The target is the epsilon chain of ATP synthase from Chloroflexota, possibly a single domain of it. The binding site is a patch of beta strands and an adjoining loop, and the binder is a 119-residue nanobody.

Target sequence: MKKLLIRAHQWQKPHSFKGGTVKLEVVTTEETVFSDDVDIVIAPGAEGQLGILPRHASLLTALNSGDVVVRKDGQESVITINGGFLEVAGDHVRILANSNQ

Starting nanobody: DVQLVESGGGLVQAGGSLRLSCAASGFTFNYRNQYWGRQAPGKGREWVSGIQPDSSGAYYADSVKGRFTISRDNAKNTLYLQMNNLKPEDTALYYCARPGPTPSIFDYWGQGTQVTVSS

Residues are numbered sequentially along each chain, not by an antibody scheme. All structures and changes in binding described here are computed, not measured.

Initially, the nanobody's Tyr35, Trp47, Gln52 and Tyr59 cover a hydrophobic surface that includes target Leu60, Phe85 and Leu96, while its Asn33 and Tyr35 hydrogen-bond to target Glu87. Framework residues Arg45 and Trp109 meet Thr29 in the target's loop, and CDR3 stretches from that loop to target Arg94. Each variant is built from, and compared with, the best design so far, called the incumbent.

Carrying G50S, the nanobody is predicted to bind far more weakly than the starting design. Gly50 in CDR2 lies just within reach of target Leu60 and Phe85, and with serine there the complex cannot be modelled reliably. Probably there is little room for a side chain, especially a polar one, against this hydrophobic surface. Glycine stays.

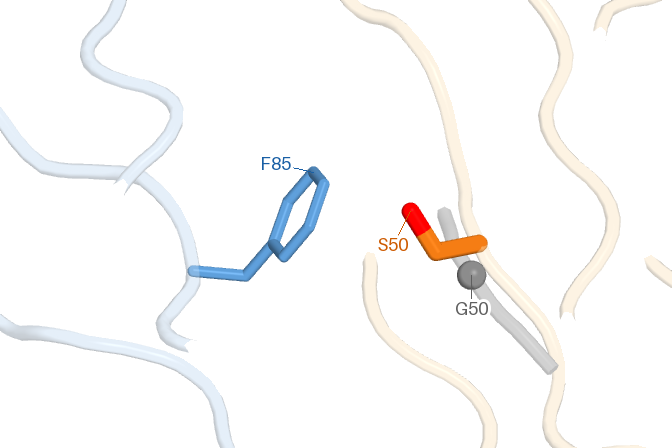
G50S beside target Phe85, with the old side chain in gray, the new one in orange and target residues in blue. The close-ups each come from a single predicted structure, whose polar contacts are dashed; only those that persist from model to model count as bonds in the text.

Should D107P be made, recognition of the target is expected to improve. Asp107 in CDR3 has no lasting partner, and proline only grazes target Val27. Elsewhere, however, the nanobody's Arg45 gains a salt bridge to target Glu30, its Phe106 meets target Glu31, and its Trp109 hydrogen-bonds to the backbone of target Thr29. Stiffening CDR3, or removing a negative charge, may help it settle against this acidic loop. This variant becomes the incumbent.

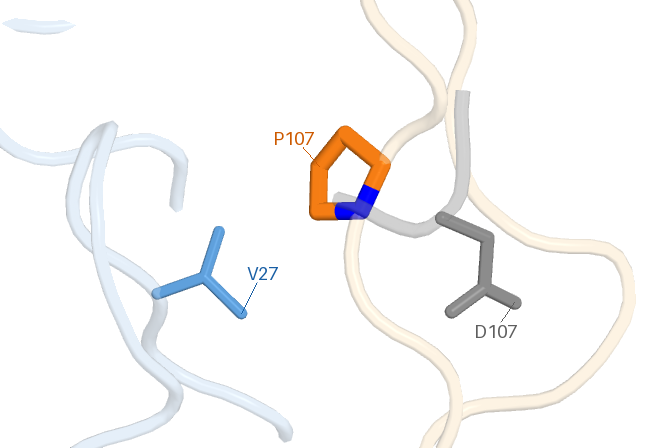
D107P near target Val27, with the old binder laid onto the new pose.

N33P pushes predicted binding downward. Asn33 in CDR1 hydrogen-bonds to target Glu87, whereas proline rests against that residue but has no hydrogen to donate to its carboxylate. Packing appears to be an incomplete substitute for the polar bond, and asparagine is retained.

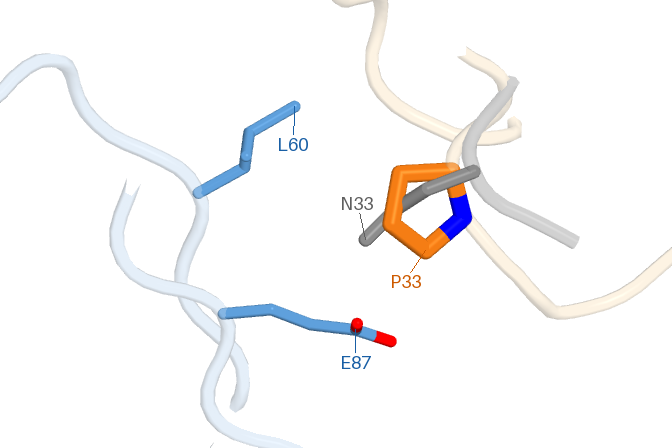
N33P with target Leu60 and Glu87.

The I105G variant seems, in the model, to bind more strongly than the incumbent. Ile105 in CDR3 only brushes target Glu25. Glycine brushes target Glu25 and Arg94, while the nanobody's Pro103 stops resting on that glutamate. These contacts do not explain the gain, though glycine may let the loop adopt a more comfortable shape. The change is carried forward alongside D107P.

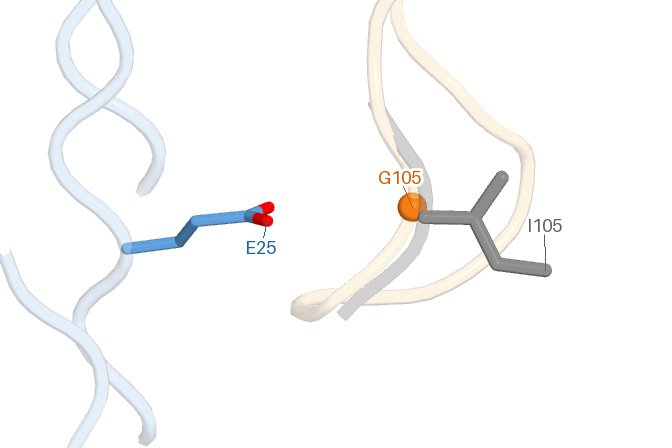
I105G beside target Glu25.

What P99Y does is reduce predicted binding. Pro99 in CDR3 sits against target Arg94 and Leu96. Tyrosine keeps both and adds target Val27, but the nanobody's Pro103 parts from target Lys23. The extra contact may not repay a disturbance to the loop's shape, and the incumbent stands.

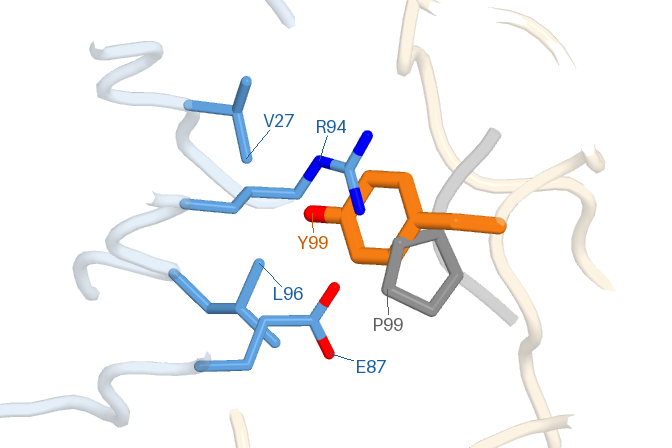
P99Y among target Val27, Glu87, Arg94 and Leu96.

Against the incumbent, P107M is predicted to lose on binding. The nanobody's Pro107 now nestles against target Val27, whereas methionine merely skims target Val27 and Thr28. Target Glu30 also loses both its salt bridge to binder Arg45 and its contact with binder Phe106. This suggests that proline, which is kept, positions its surroundings in a way that a flexible hydrophobic chain cannot.

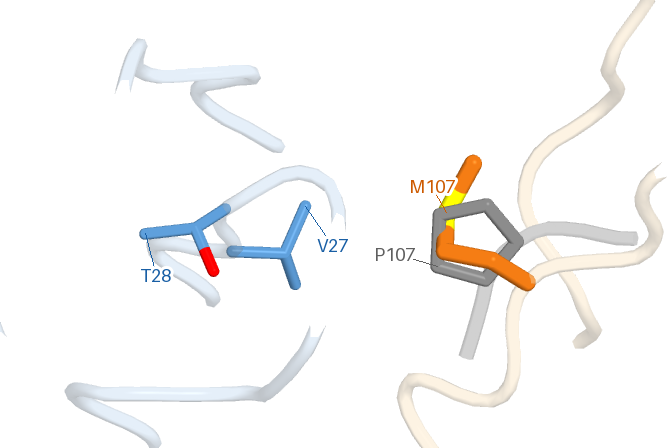
P107M beside target Val27 and Thr28.

Carrying P99Y+T102S, the nanobody is impaired in modelled binding. Its Tyr99 again adds target Val27, and its Pro103 again leaves target Lys23. At CDR3 position 102, threonine lightly touches target Glu25 and Arg94, and serine adds only a similar touch on target His92. The second change does not rescue the first, and the pair is set aside.

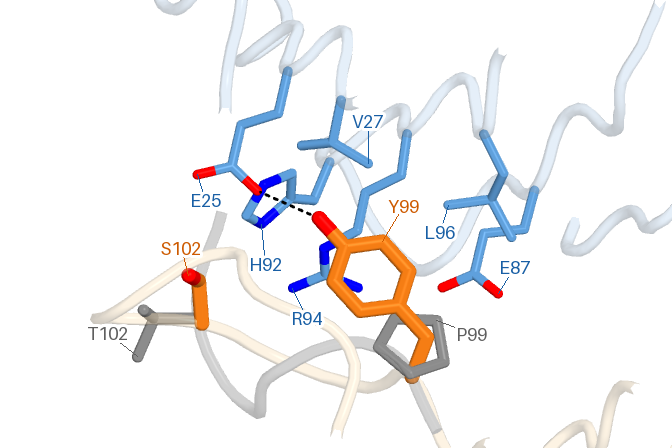
P99Y+T102S with target Glu25, Val27, Glu87, His92, Arg94 and Leu96.

Should N33A be made, recognition is predicted to deteriorate sharply. Alanine gives up the asparagine's hydrogen bond to target Glu87 and scarcely reaches that residue. Proline at least packed there, which may be why it cost less. Both results point to the value of the hydrogen bond, and the nanobody keeps Asn33.

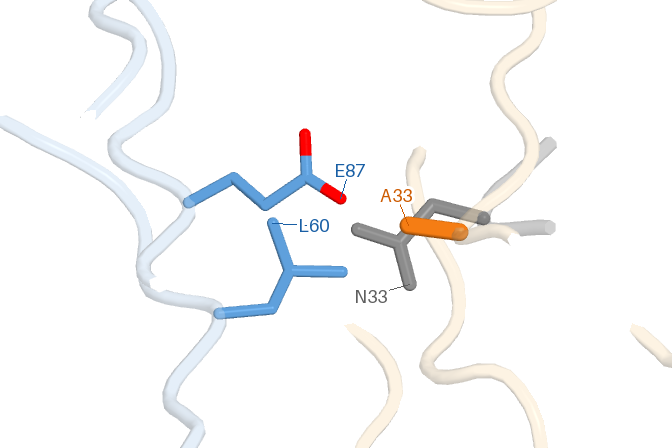
N33A with target Leu60 and Glu87.

P103F moves computed binding essentially nowhere. Pro103 in CDR3 leans on target Lys23, and the larger phenylalanine extends to target Glu25 and His92 as well. An aromatic ring probably earns little by covering such polar side chains. The incumbent is unchanged.

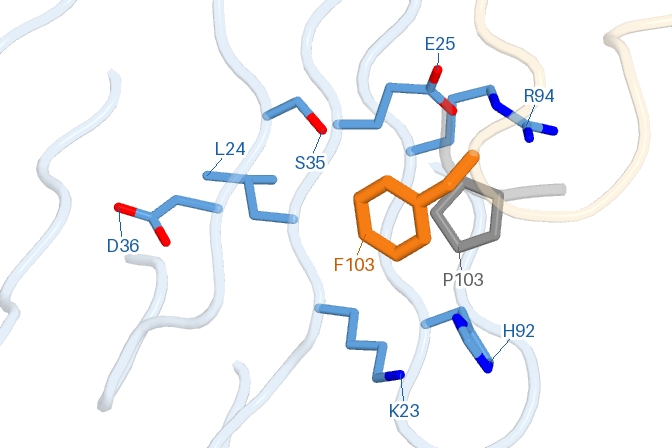
P103F with nearby target residues, including Lys23, Glu25 and His92.

It appears from the model that Y35W+P99L binds far less strongly than the incumbent. In CDR1, tryptophan preserves the tyrosine's packing against target Leu60, Phe85 and Leu96 but lacks its hydrogen bond to target Glu87. In CDR3, leucine meets target Arg94 and Leu96 as proline does, while binder Pro103 loses target Lys23. Added bulk, the missing bond or an altered loop could each contribute. Neither change can be blamed alone, and neither is kept.

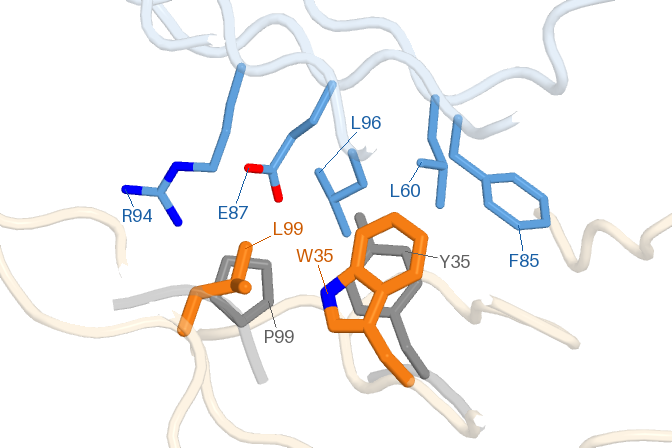
Y35W+P99L with target Leu60, Phe85, Glu87, Arg94 and Leu96.

The effect of Y35T+P107N is a large drop in predicted binding. The incumbent's Tyr35 covers the hydrophobic patch and bonds to target Glu87, and its Pro107 lies against target Val27. The variant has no dependable docked structure, so its contacts cannot be described. Disturbing two parts of the interface at once may be too much, and the pair is discarded.

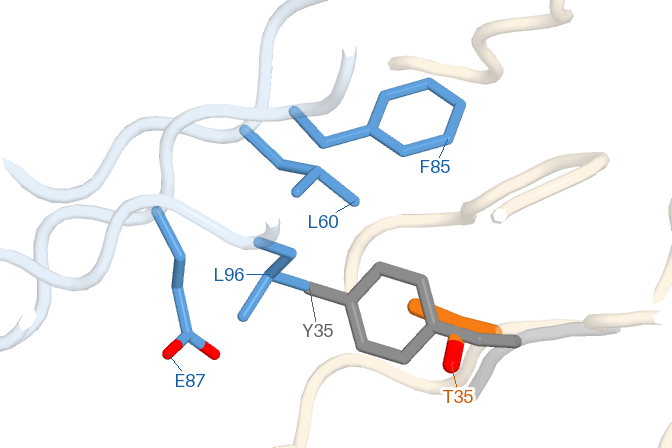
The Y35T change with target Leu60, Phe85, Glu87 and Leu96.

Set against the incumbent, G100E+P107R loses on computed binding. The backbone of CDR3 Gly100 hydrogen-bonds to target Arg94, whereas glutamate hardly touches that arginine despite its opposite charge. Binder Arg107 maintains the packing on target Val27, but the target's loop loses the hydrogen bond from binder Arg45 to its Thr29 and the contact of binder Phe106 with its Glu30. Binder Pro103 also leaves target Lys23. The loosening cannot be assigned to one change, and both are dropped.

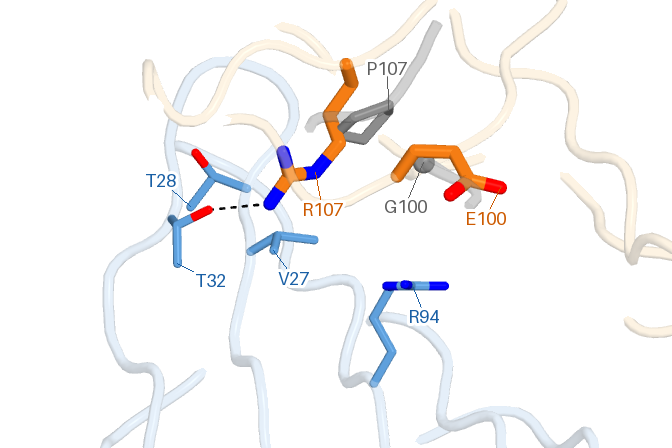
G100E+P107R with target Val27, Thr28, Thr32 and Arg94.

Carrying T102S+F106S, the nanobody is predicted to bind better than the incumbent. Both CDR3 side chains actually do less: Ser102 gives up the threonine's faint contacts, and Ser106 only skims target Glu30 and Glu31, where phenylalanine packed. In exchange, the backbone of binder Gly105 forms hydrogen bonds with target Thr32, including a main-chain pairing, and binder Pro107 settles on target Thr29. Smaller side chains plausibly let the two backbones approach, although the credit cannot be divided. Binder Pro103 leaves target Lys23 here too, so that contact seems dispensable. This variant is the new incumbent.

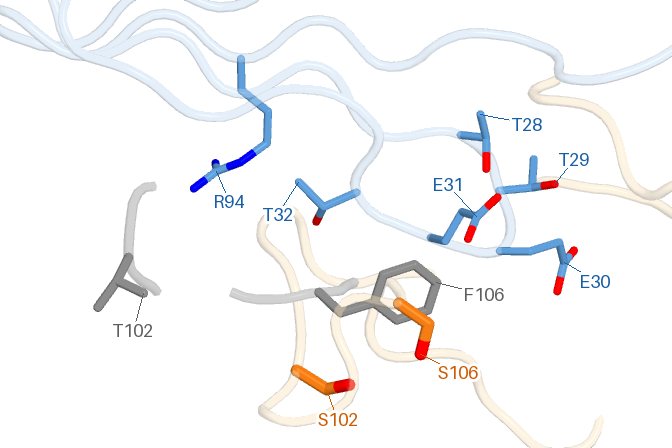
T102S+F106S with target Thr28 through Thr32 and Arg94.

Should Y59E be made, recognition is expected to continue much as before. Tyr59 in CDR2 lies on target Leu60, Thr61 and Phe85 and hydrogen-bonds to the backbone of that leucine. Glutamate keeps the packing without the bond. Binder Asn33 and Pro99 gain packing on target Glu87 and Arg94, respectively, while binder Trp47 loses it on target Asn98. The bond is apparently minor or compensated, and the incumbent remains.

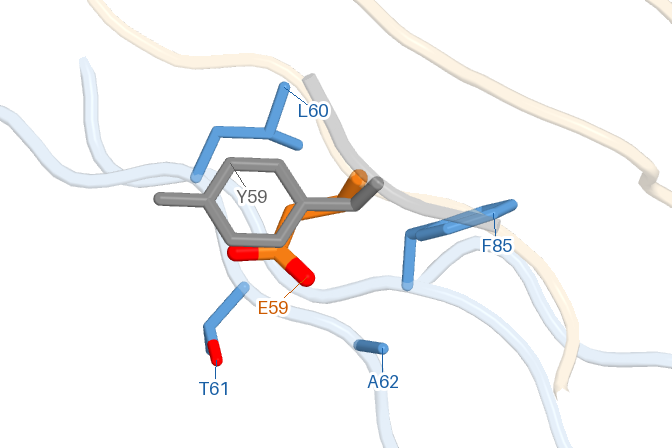
Y59E with target Leu60, Thr61, Ala62 and Phe85.

Y35W+P107Y drives predicted binding steeply downward. In the incumbent, Tyr35 covers the target's hydrophobic patch and Pro107 rests on target Thr29 and Glu30. With larger rings at both positions, no trustworthy arrangement of the complex emerges. Crowding is a reasonable guess, but either change could be responsible, and neither is adopted.

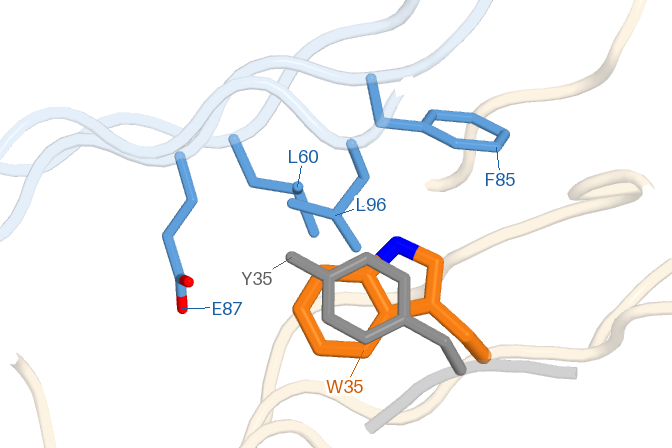
The Y35W change with target Leu60, Phe85, Glu87 and Leu96.

The N33A+G100P variant seems, as modelled, to bind much more weakly than the incumbent. Binder Ala33 again forfeits the hydrogen bond to target Glu87, only grazing it and target Leu60. Binder Pro100 makes a backbone hydrogen bond to target Arg94, which the incumbent's glycine now hardly touches, but the nanobody's Arg32 comes close to that same positive charge. N33A was very costly alone and may account for the loss, with repulsion perhaps adding to it. The pair is rejected.

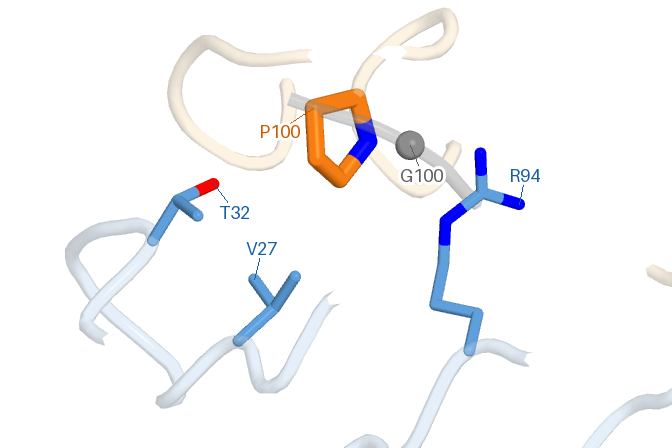
The G100P change with target Val27, Thr32 and Arg94.

What A58T does is greatly reduce computed binding. Neither alanine nor threonine at this CDR2 position makes a persistent contact with the target. Binder Pro99 gains packing on target Arg94, but binder Gly105 loses its main-chain pairing with target Thr32, and binder Pro107 comes off target Glu30. The effect is presumably indirect, and the contacts do not show how it travels to CDR3. Alanine stays.

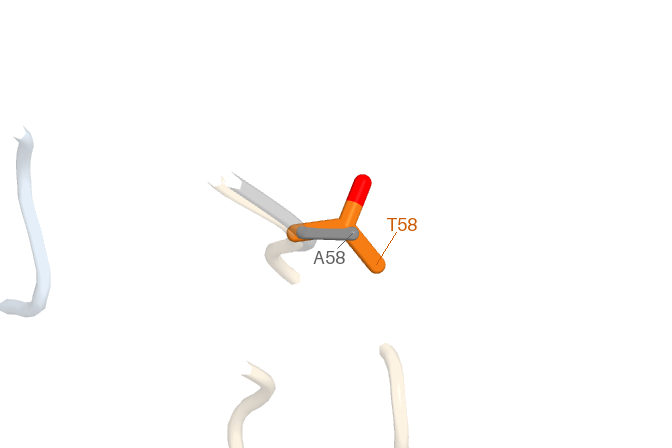
A58T, with no target residue close enough to be drawn.

Against the incumbent, P99E is predicted to lose heavily. Binder Pro99 now sits lightly beside target Glu87 and Arg94. With glutamate, the nanobody docks differently, and the new side chain meets target His56 and hydrogen-bonds to the backbone of target Ala57. A carboxylate may be unwelcome near target Glu87, and losing proline may again reshape the loop. The change is not kept.

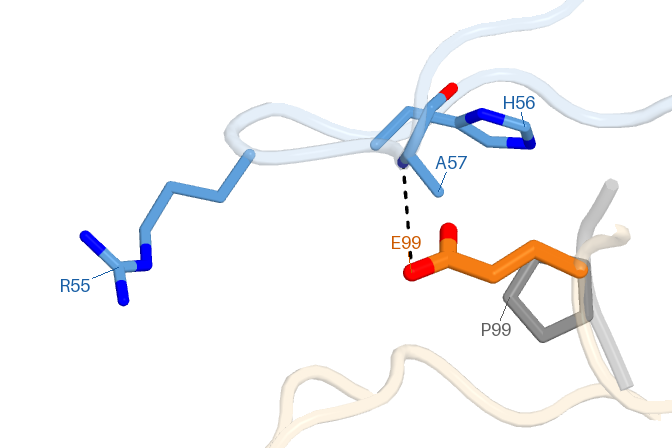
P99E with target Arg55, His56 and Ala57, and the old binder laid onto the new pose.

Carrying Y35I+Y59V, the nanobody is about unchanged in predicted binding. Its Ile35 retains only target Leu96 from the tyrosine's partners, and its Val59 still lies on target Leu60, Thr61 and Phe85. Both tyrosine hydrogen bonds are gone, so neither is indispensable, at least in this combination. Branched hydrophobic side chains appear adequate here, but a tie leaves the incumbent in place.

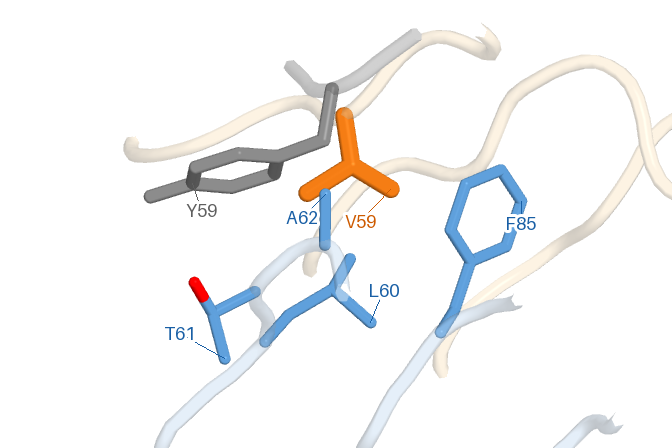
The Y59V change with target Leu60, Thr61, Ala62 and Phe85.

The best design overall is T102S+I105G+F106S+D107P, with every change in CDR3. It is predicted to bind far better than the starting nanobody, and its interface is modelled with confidence.

Final sequence: DVQLVESGGGLVQAGGSLRLSCAASGFTFNYRNQYWGRQAPGKGREWVSGIQPDSSGAYYADSVKGRFTISRDNAKNTLYLQMNNLKPEDTALYYCARPGPSPSGSPYWGQGTQVTVSS

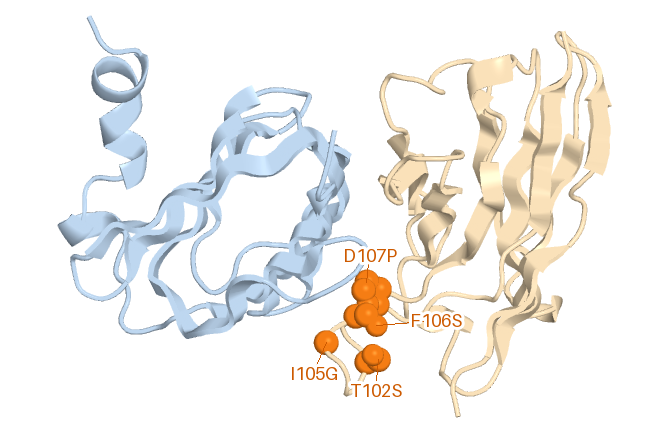
The final complex, with the target in pale blue, the binder in pale orange and the side chains that differ from the start as orange spheres.

The predictions favor a binder that engages both the strands and the loop of this target. On the strands, binder Tyr35, Trp47, Gln52 and Tyr59 cover the patch around target Leu60, Phe85 and Leu96. Binder position 33 does best with asparagine, a hydrogen-bond donor for target Glu87. The tyrosines are more negotiable: position 59 accepts glutamate, and isoleucine at 35 is tolerated together with valine at 59.

At the loop, the favored arrangement has framework Arg45 and Trp109 holding target Thr29, with the arginine also bridging to target Glu30. CDR3 does best with proline at 99 and 107, glycine at 105 and serines, as a pair, at 102 and 106, which together appear to bring its backbone against target Thr32. Extra side-chain contact, as with phenylalanine at 103, brings no predicted benefit by itself.

The predictions argue against enlarging binder Gly50 or Ala58, removing the donor at 33, or replacing the prolines at 99 and 107. Tryptophan or threonine at 35 and replacements for binder Gly100 also warrant caution, though they appear only alongside other changes.